# Mutating an antibody against a bacterial DUF6915 protein

The target was a bacterial DUF6915 domain-containing protein: MKSWHHCKSSVRHFGGIEEDYIKIHQWFDRTKDHYADIRHRALRHHTLGIKQCEDKFGEVICNADNKWVPVRSIAEQHIREDIGFIPSVQDWLKEMKPAKWMVSTRKNILKTKKLM

The starting binder was an antibody Fv: VH: EVQLVQSGAELKKPGESLKISCKASGYSSTDSFIVWVRQMPGEGLEWMGSINPQYSVARYSLSFEGRVTFSVDKSTTTAYLQWSSLKVSDSAIYYCAREPTYLRLGSSLFPWGQGTLVTVSS VL: DIVMTQSPSSLSASVGDRVTITCRASQSIGFLLNWYQQKPGKAPKVLIYASSNLQSGIPSRFSGSGSGSHFTLTISSLQPEDFATYYCQELVNANNRTFGQGTKVEIK

Backbone model:
């Protein structure tokens, strides 16, 4: 589906076969399992998400053509195809307004203890 | 720890076939290539080629293409190196090794088997 | 093919010496170079992968550096168990991942 389209594009850019790239592209798209809105991309489609992708999959992968492909390049391709550029976390957060519940307070702690 | 265990030493005659094995433990075969390396007596290391066990796609160096065959049994995580007709010049130690498909700097492993001595004499 | 040239071919050294082995590639290989140690009658083992990454279980006296076409393996203080042959290998050429010819480190 959407991940498969990214895989086809990865083959055009880097060679190999679509299966070389499917786990990486699915990793970016899995956030929709947690939030059905397009804003699920705020969880991984950013510069920190690229670093997290490298932490999970390594710095390079070896494709079916026996060639090494930078994971950063695959991740950047995914995000650019979905968004048109590579946002920072700050770019996403600018679209989200700060709220009182984002800050730890003694009231939050006491509410949790009352449920017990 | 990952360990590669190779089959035992072989004493063969020219023209005979041979299939030697390399069994990987600890990880899925899809996490790495299996690499074959030859070392002739008193000499350095020669890369023979590799096989991707997920797709069973082999690559051979020019020196070995058409002379050997790599294969994988996915159900047993065992790789094989095979000759259809041995020559005396095939006498060497043959190593298998593992190279990660996903190279994680700081945590990747490159285990080697203990080697299989192949002696071909008339 | 990529030609991998090690220097020196052999050396004699004493326990405690700093040893440097170089490996040159005939074309750029980025950081995709491994260093191996082989003792007589034993399988090779990886010391350093991807130019500078110490393999798990290898002592910190071993280090690697370099990128492109010039690489070094350094043993900061040679130990008795370090007398062996050392190989570099490029990981770039899809059809031939070439090893260097080896460097034998002998006790003086």
């Amino acid at each position: 589906m959407k991940s498969w389209h990214h895989c086809k594009s990865s083959v055009r850019h880097f060679g190999g076969i679509e299966e070389d790239y499917i786990k990486i592209h699915q990793w970016f798209d899995r956030t929709k399992d947690h939030y059905a809105d397009i804003r699920h991309r705020a969880l991984r489609h950013h510069t920190l998400g690229i670093k997290q992708c490298e932490d999970k999959f390594g710095e390079v992968i070896c494709n079916a053509d026996n060639k090494w492909v930078p994971v950063r390049s695959i991740a950047e391709q995914h995000i650019r195809e979905d968004i048109g550029f590579i946002p920072s976390v700050q770019d996403w957060l600018k679209e989200m307004k700060p709220a009182k519940w984002m800050v730890s307070t003694r009231k939050n702690i006491l509410k949790t203890k009352k449920l017990m | 720890e990952v360990q590669l265990v190779q089959s035992g030493a072989e004493l063969k005659k020219p023209g005979e076939s041979l299939k030697i094995s390399c069994k990987a433990s600890g990880y899925s075969s899809t996490d790495s290539f299996i690499v074959w390396v030859r070392q002739m007596p008193g000499e350095g290391l020669e890369w023979m080629g590799s096989i991707n066990p997920q797709y069973s796609v082999a690559r051979y160096s020019l020196s070995f293409e058409g002379r050997v065959t790599f294969s994988v049994d996915k159900s047993t995580t065992t790789a094989y190196l095979q000759w259809s007709s041995l020559k005396v010049s095939d006498s060497a130690i043959y190593y298998c090794a593992r190279e990660p498909t996903y190279l994680r700097l700081g945590s990747s492993l490159f285990p080697w088997g203990q080697g299989t001595l192949v002696t071909v004499s008339s | 093919d990529i030609v991998m040239t090690q220097s020196p071919s052999s050396l004699s050294a004493s326990v405690g010496d700093r040893v440097t082995i170089t490996c040159r590639a005939s074309q750029s290989i980025g950081f995709l170079l491994n260093w191996y140690q082989q003792k007589p009658g034993k399988a090779p083992k990886v010391l350093i992968y991807a130019s500078s990454n110490l393999q798990s279980g290898i002592p910190s006296r071993f280090s690697g550096s370099g990128s492109g076409s010039h690489f070094t393996l350094t043993i900061s203080s040679l130990q008795p168990e370090d007398f062996a042959t050392y190989y570099c290998q490029e990981l770039v050429n899809a059809n031939n991942r070439t090893f260097g010819q080896g460097t034998k480190v002998e006790i003086k």

The site centered on target strand residues V60, I61, C62, N66 and W68, flanked by loops and helices. The antibody's CDR-H3 loop paired backbone to backbone with target E59, V60 and C62, while CDR-L3 hydrogen-bonded to target N66 and W68.

All structures and binding effects here are model predictions, not experimental findings. Numbering is sequential along each chain.

## Heavy-chain T101I + L105F and light-chain A94L

In silico, the affinity of the mutant with heavy-chain T101I + L105F and light-chain A94L fell far below the starting baseline. The original residues had hydrogen-bonded through their backbones to target C62, E59 and N66, respectively. The mutant could not be placed reliably, leaving the cause unclear, and was dropped.

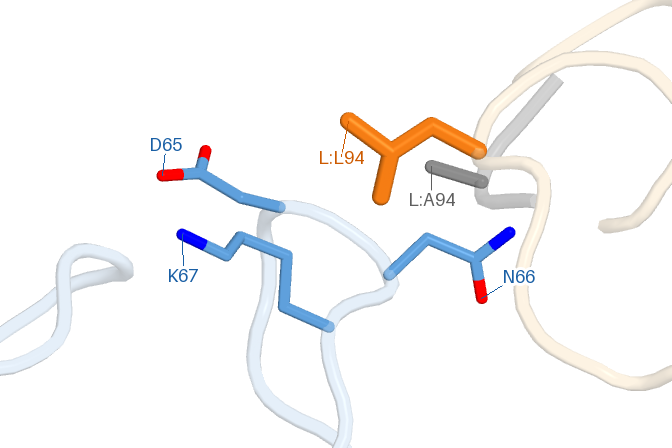
Light-chain A94L near target D65, N66 and K67, with the old side chain gray, the new one orange and target residues blue. The close-ups each come from a single predicted structure, whose polar contacts are dashed; a bond that most other predictions lack is treated as absent in the text.

## Heavy-chain T101I + L105F and light-chain V92L

With heavy-chain T101I + L105F and light-chain V92L, the modelled complex seemed more tightly bound, and this became the baseline. Heavy-chain I101 and F105 kept the backbone bonds to target C62 and E59, and F105 lay against E59 as leucine had. Light-chain V92 had grazed target N66, whereas L92 made no lasting contact.

These contacts did not explain the gain, and no single mutation could take the credit. The comparison did cast suspicion on light-chain A94L in the previous mutant.

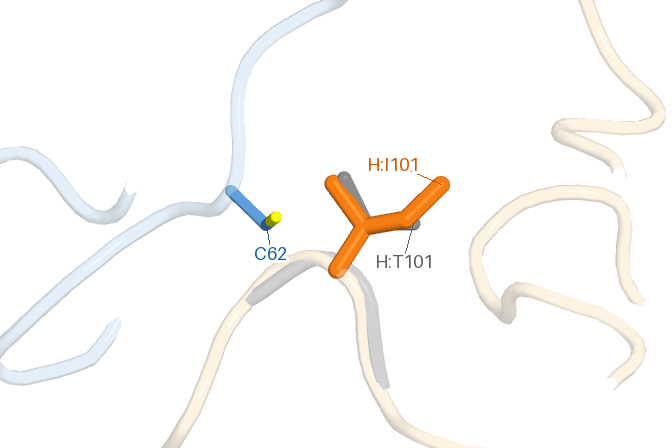
Heavy-chain T101I beside target C62.

## Light-chain N93R

As I read the prediction, light-chain N93R was a large loss for binding. The asparagine had no stable target contact, yet the mutant lacked a trustworthy pose. A long, charged side chain may have disturbed the shape of CDR-L3.

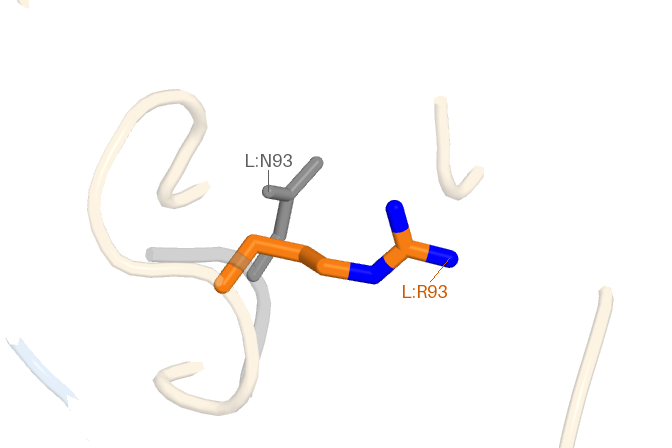
Light-chain N93R overlaid on the baseline pose, with no target residue close enough to draw.

## Heavy-chain R104I

With heavy-chain R104I applied, predicted binding was sharply reduced. The arginine had hydrogen-bonded to the backbone of target K56 and rested against F57 and G58. Isoleucine lacks both its reach and its polar tip, which may explain why no convincing pose emerged.

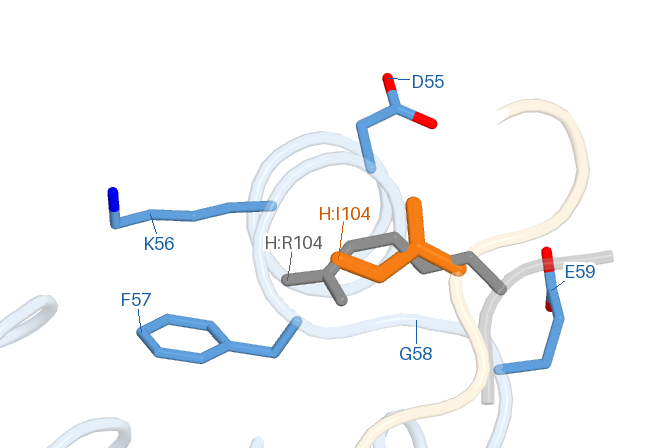
Heavy-chain R104I near target K56, F57 and G58.

## Heavy-chain S107R

The heavy-chain S107R mutant's computed affinity improved over the baseline, and the mutation was carried forward. Serine had made no persistent contact, but arginine hydrogen-bonded to the backbone of target D55. Its length probably bridged the gap, and its positive charge may have suited the acidic surroundings of target E54 and D55.

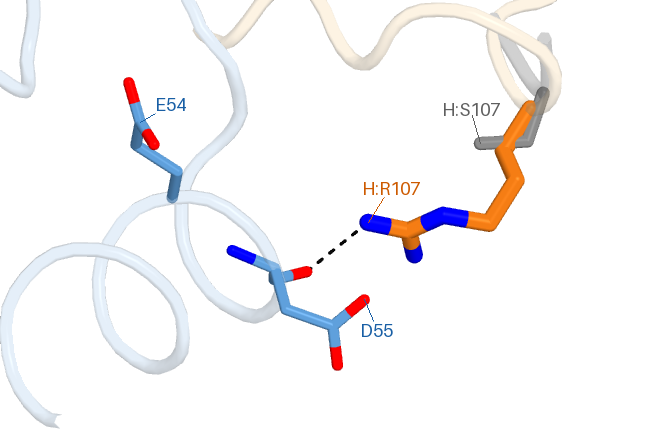
Heavy-chain S107R beside target E54 and D55.

## Heavy-chain Y55K

With heavy-chain Y55K, the modelled complex seemed about as tightly bound as before. Tyrosine had leaned on target I17 and E19, while lysine touched only I17 and formed no salt bridge with the glutamate. The aromatic ring appeared dispensable at this CDR-H2 position, but the baseline retained it.

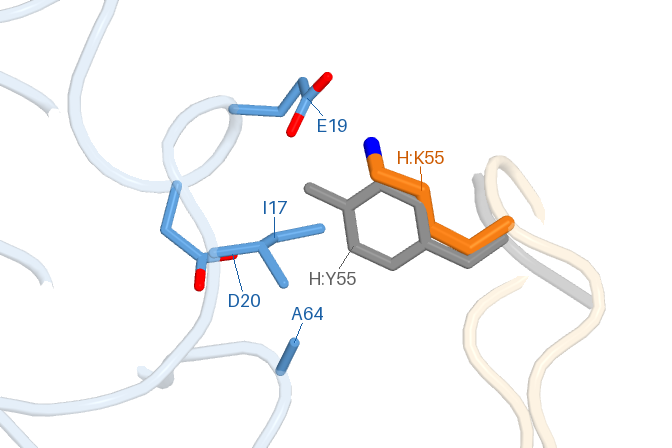
Heavy-chain Y55K near target I17, E19, D20 and A64.

## Light-chain N93R on the updated baseline

To my eye, light-chain N93R was again a major loss for predicted binding. The asparagine now brushed target N66, and the mutant once more had no dependable placement. So faint a contact hardly explained the drop, leaving loop shape a plausible cause.

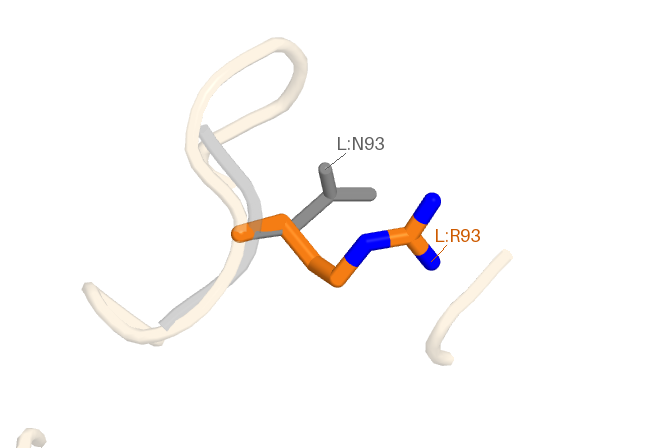
Light-chain N93R, with no target residue near enough to show.

## Heavy-chain S108N and light-chain L91Y + N93R

With heavy-chain S108N and light-chain L91Y + N93R applied, binding was predicted to be much weaker. Heavy-chain S108 had made no regular contact, light-chain L91 had bonded through its backbone to target W68, and light-chain N93 had skimmed target N66. The mutant's pose was uncertain, and N93R alone could have accounted for that.

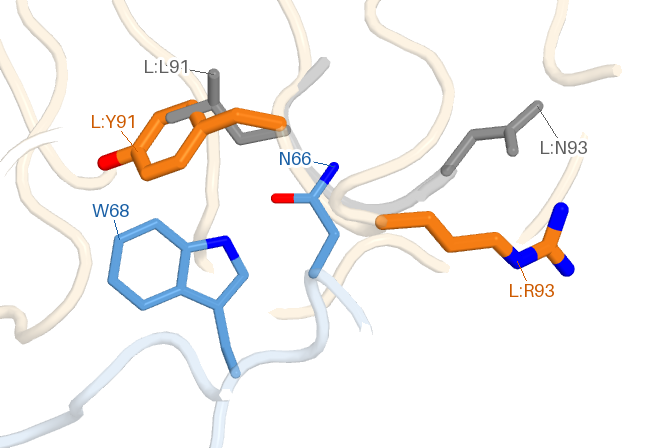
Light-chain L91Y + N93R overlaid on the baseline pose near target N66 and W68.

## Heavy-chain L109R

In silico, the heavy-chain L109R mutant's affinity was on par with the baseline, so leucine stayed. Neither side chain engaged the target consistently. Extra positive charge in CDR-H3 apparently offered little without a partner in reach.

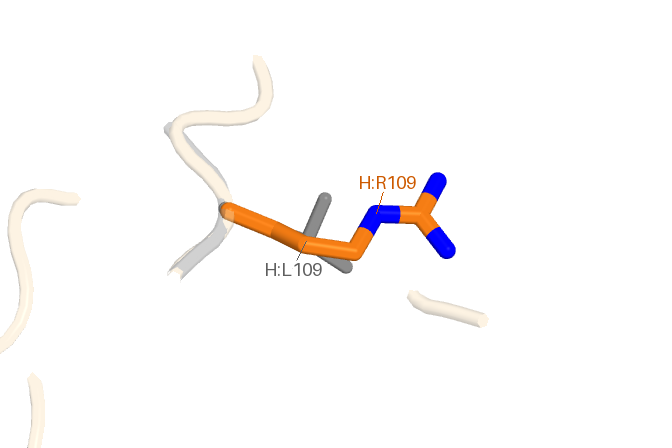
Heavy-chain L109R, with no target residue within drawing distance.

## Heavy-chain F33Q and light-chain A94T + R97L

With heavy-chain F33Q and light-chain A94T + R97L, the modelled complex seemed far more loosely bound. Heavy-chain F33 had covered target C62, while light-chain A94 and R97 had hydrogen-bonded to target N66. No reliable pose remained. Losing the aromatic ring, enlarging the alanine or removing arginine's hydrogen-bond donors could each have contributed.

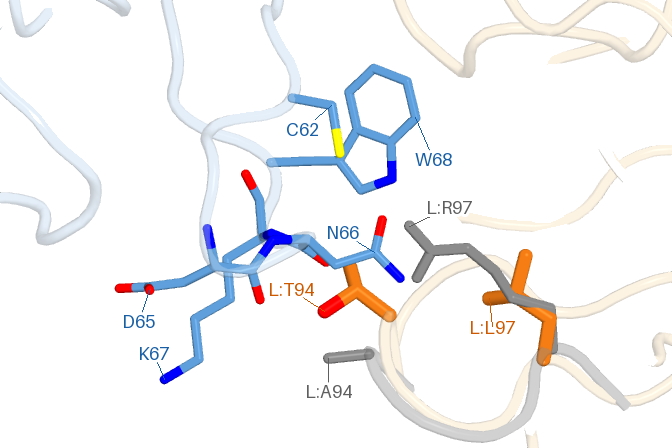
Light-chain A94T + R97L overlaid on the baseline pose near target C62, N66 and W68.

## Heavy-chain Y102W + R107M and light-chain N93R

I read heavy-chain Y102W + R107M with light-chain N93R as a steep predicted loss. Heavy-chain Y102 had nestled against target F57 and I61, and heavy-chain R107 had offered target D55 a hydrogen bond that methionine's side chain cannot donate. With the pose unresolved and N93R present, the result said little about tryptophan itself.

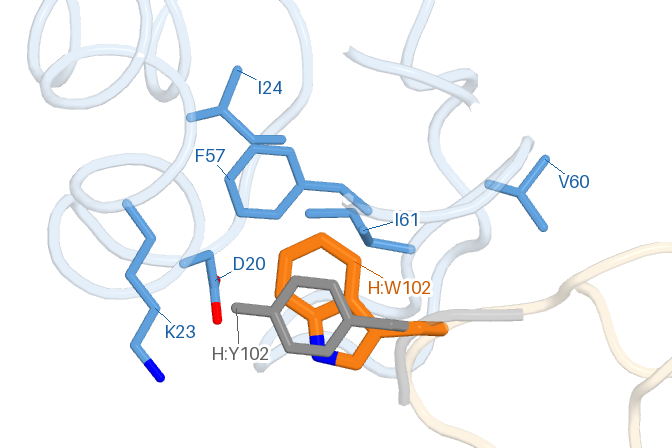
Heavy-chain Y102W near target K23, F57 and I61.

## Heavy-chain P100K + R107E and light-chain R97H

With heavy-chain P100K + R107E and light-chain R97H applied, expected binding was greatly reduced. The proline had only grazed target W68, but the arginines had bonded to target D55 and N66. Glutamate might be repelled near D55, histidine might fall short of N66, and replacing proline might loosen the loop. The combined mutant, with no credible pose, could not separate these ideas.

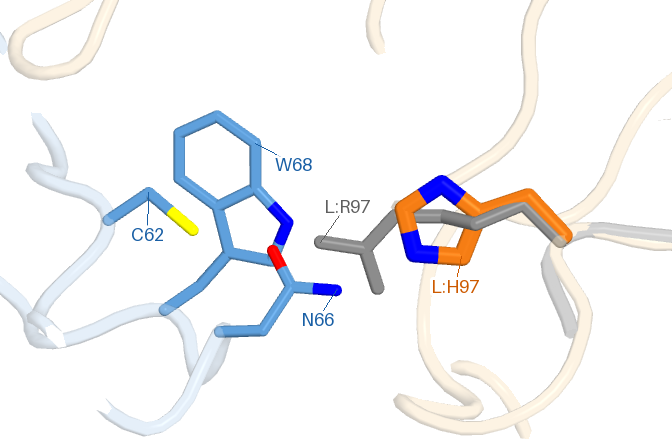
Light-chain R97H overlaid on the baseline pose near target C62, N66 and W68.

## Heavy-chain I101V + F105L + R107D

The computed affinity of heavy-chain I101V + F105L + R107D declined steeply relative to the baseline. Valine and leucine preserved the backbone bonds to target C62 and E59, but aspartate lost the link to target D55. Heavy-chain R104 also came off target F57, although light-chain R97 gained contact with target W68. Charge repulsion at heavy-chain position 107 was a plausible cause, though never isolated.

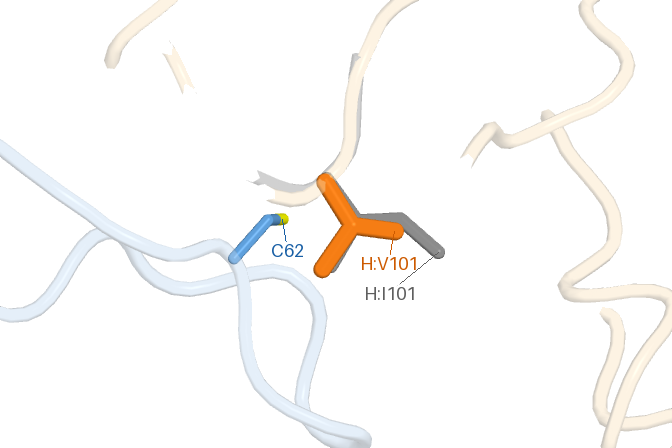
Heavy-chain I101V beside target C62.

## Light-chain L91Y

With light-chain L91Y, the predicted complex seemed much more loosely bound. Tyrosine kept the backbone bond to target W68 and added packing against it. However, heavy-chain R59 and light-chain R97 lost their hydrogen bonds to the backbones of target D65 and N66, respectively. The larger ring may have pushed that neighboring network out of alignment.

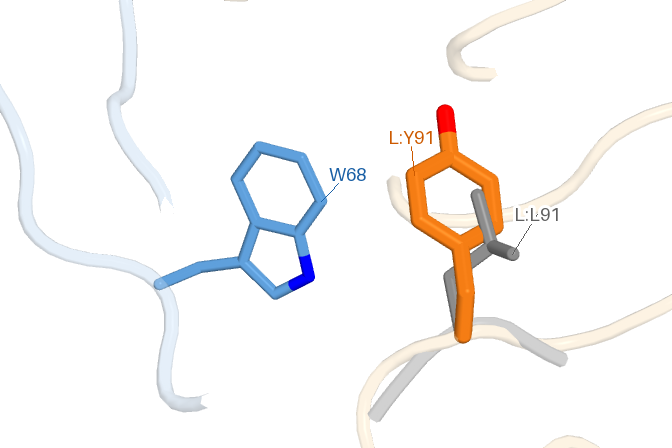
Light-chain L91Y beside target W68.

## Heavy-chain F105G

The way I saw it, heavy-chain F105G was a severe loss for modelled binding. Both the packing and the backbone bond with target E59 disappeared, as did the bond from heavy-chain R107 to target D55. Leucine and phenylalanine had each held E59, suggesting that a substantial side chain steadied the loop where flexible glycine could not.

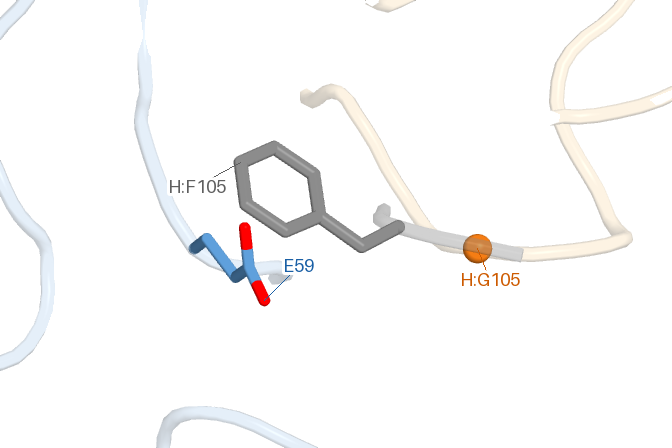
Heavy-chain F105G beside target E59.

## Heavy-chain I101W and light-chain A94L + R97L

With heavy-chain I101W and light-chain A94L + R97L applied, predicted binding was far weaker. The replaced residues had held target C62 and N66, and the mutant could not be positioned with confidence. Tryptophan may have crowded the backbone pairing, but the light-chain changes around target N66 could equally have been responsible.

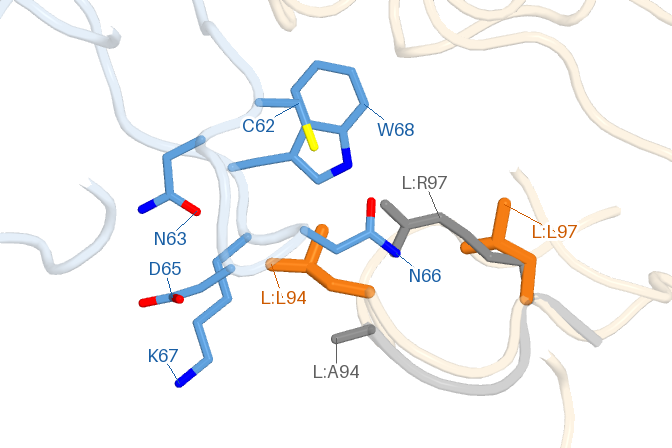
Light-chain A94L + R97L overlaid on the baseline pose near target C62, D65, N66 and W68.

## Light-chain A94L

In silico, affinity with light-chain A94L alone dropped far below the baseline. Alanine had sat against target N66 while hydrogen-bonding to it through the backbone, and the leucine mutant had no well-defined pose. That close approach probably left little room for a larger side chain.

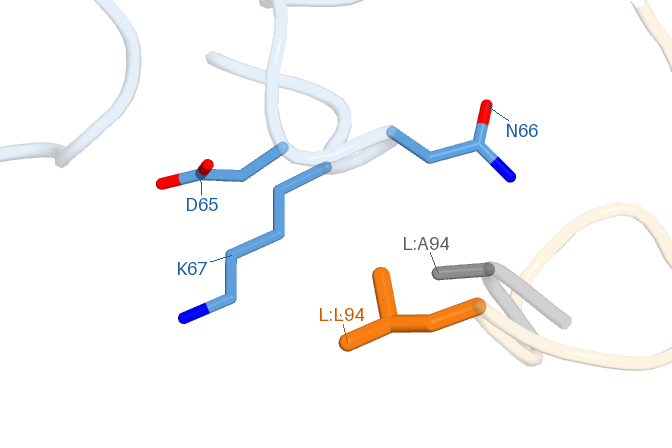
Light-chain A94L beside target D65, N66 and K67.

## The final design

The best design combined heavy-chain T101I + L105F + S107R with light-chain V92L. It was predicted to bind far better than the start, with moderate confidence in the modelled interface.

Its sequence was: VH: EVQLVQSGAELKKPGESLKISCKASGYSSTDSFIVWVRQMPGEGLEWMGSINPQYSVARYSLSFEGRVTFSVDKSTTTAYLQWSSLKVSDSAIYYCAREPIYLRFGRSLFPWGQGTLVTVSS VL: DIVMTQSPSSLSASVGDRVTITCRASQSIGFLLNWYQQKPGKAPKVLIYASSNLQSGIPSRFSGSGSGSHFTLTISSLQPEDFATYYCQELLNANNRTFGQGTKVEIK

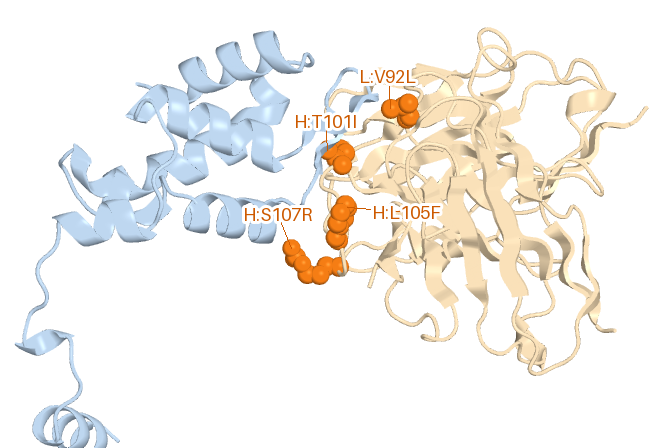
The final complex, with the target pale blue, the binder pale orange and side chains that differ from the start as orange spheres.

## What this target wants from a binder

The predictions favored a CDR-H3 whose backbone paired with target E59, V60 and C62 through heavy-chain positions 101, 103 and 105. The best design had hydrophobic side chains at each, with heavy-chain Y102 against target F57 and I61. Arginine was favored at heavy-chain 104 and 107, where it reached the backbones of target K56 and D55. Added positive charge at heavy-chain 55 or 109 made little difference.

Around target D65, N66 and W68, the predictions favored the existing fit: heavy-chain R59 with light-chain L91, N93, a small A94 and a hydrogen-bonding R97, although neither arginine was mutated alone. They argued against light-chain L91Y, N93R and A94L, against heavy-chain R104I and F105G and, less directly, against an acidic residue at heavy-chain 107.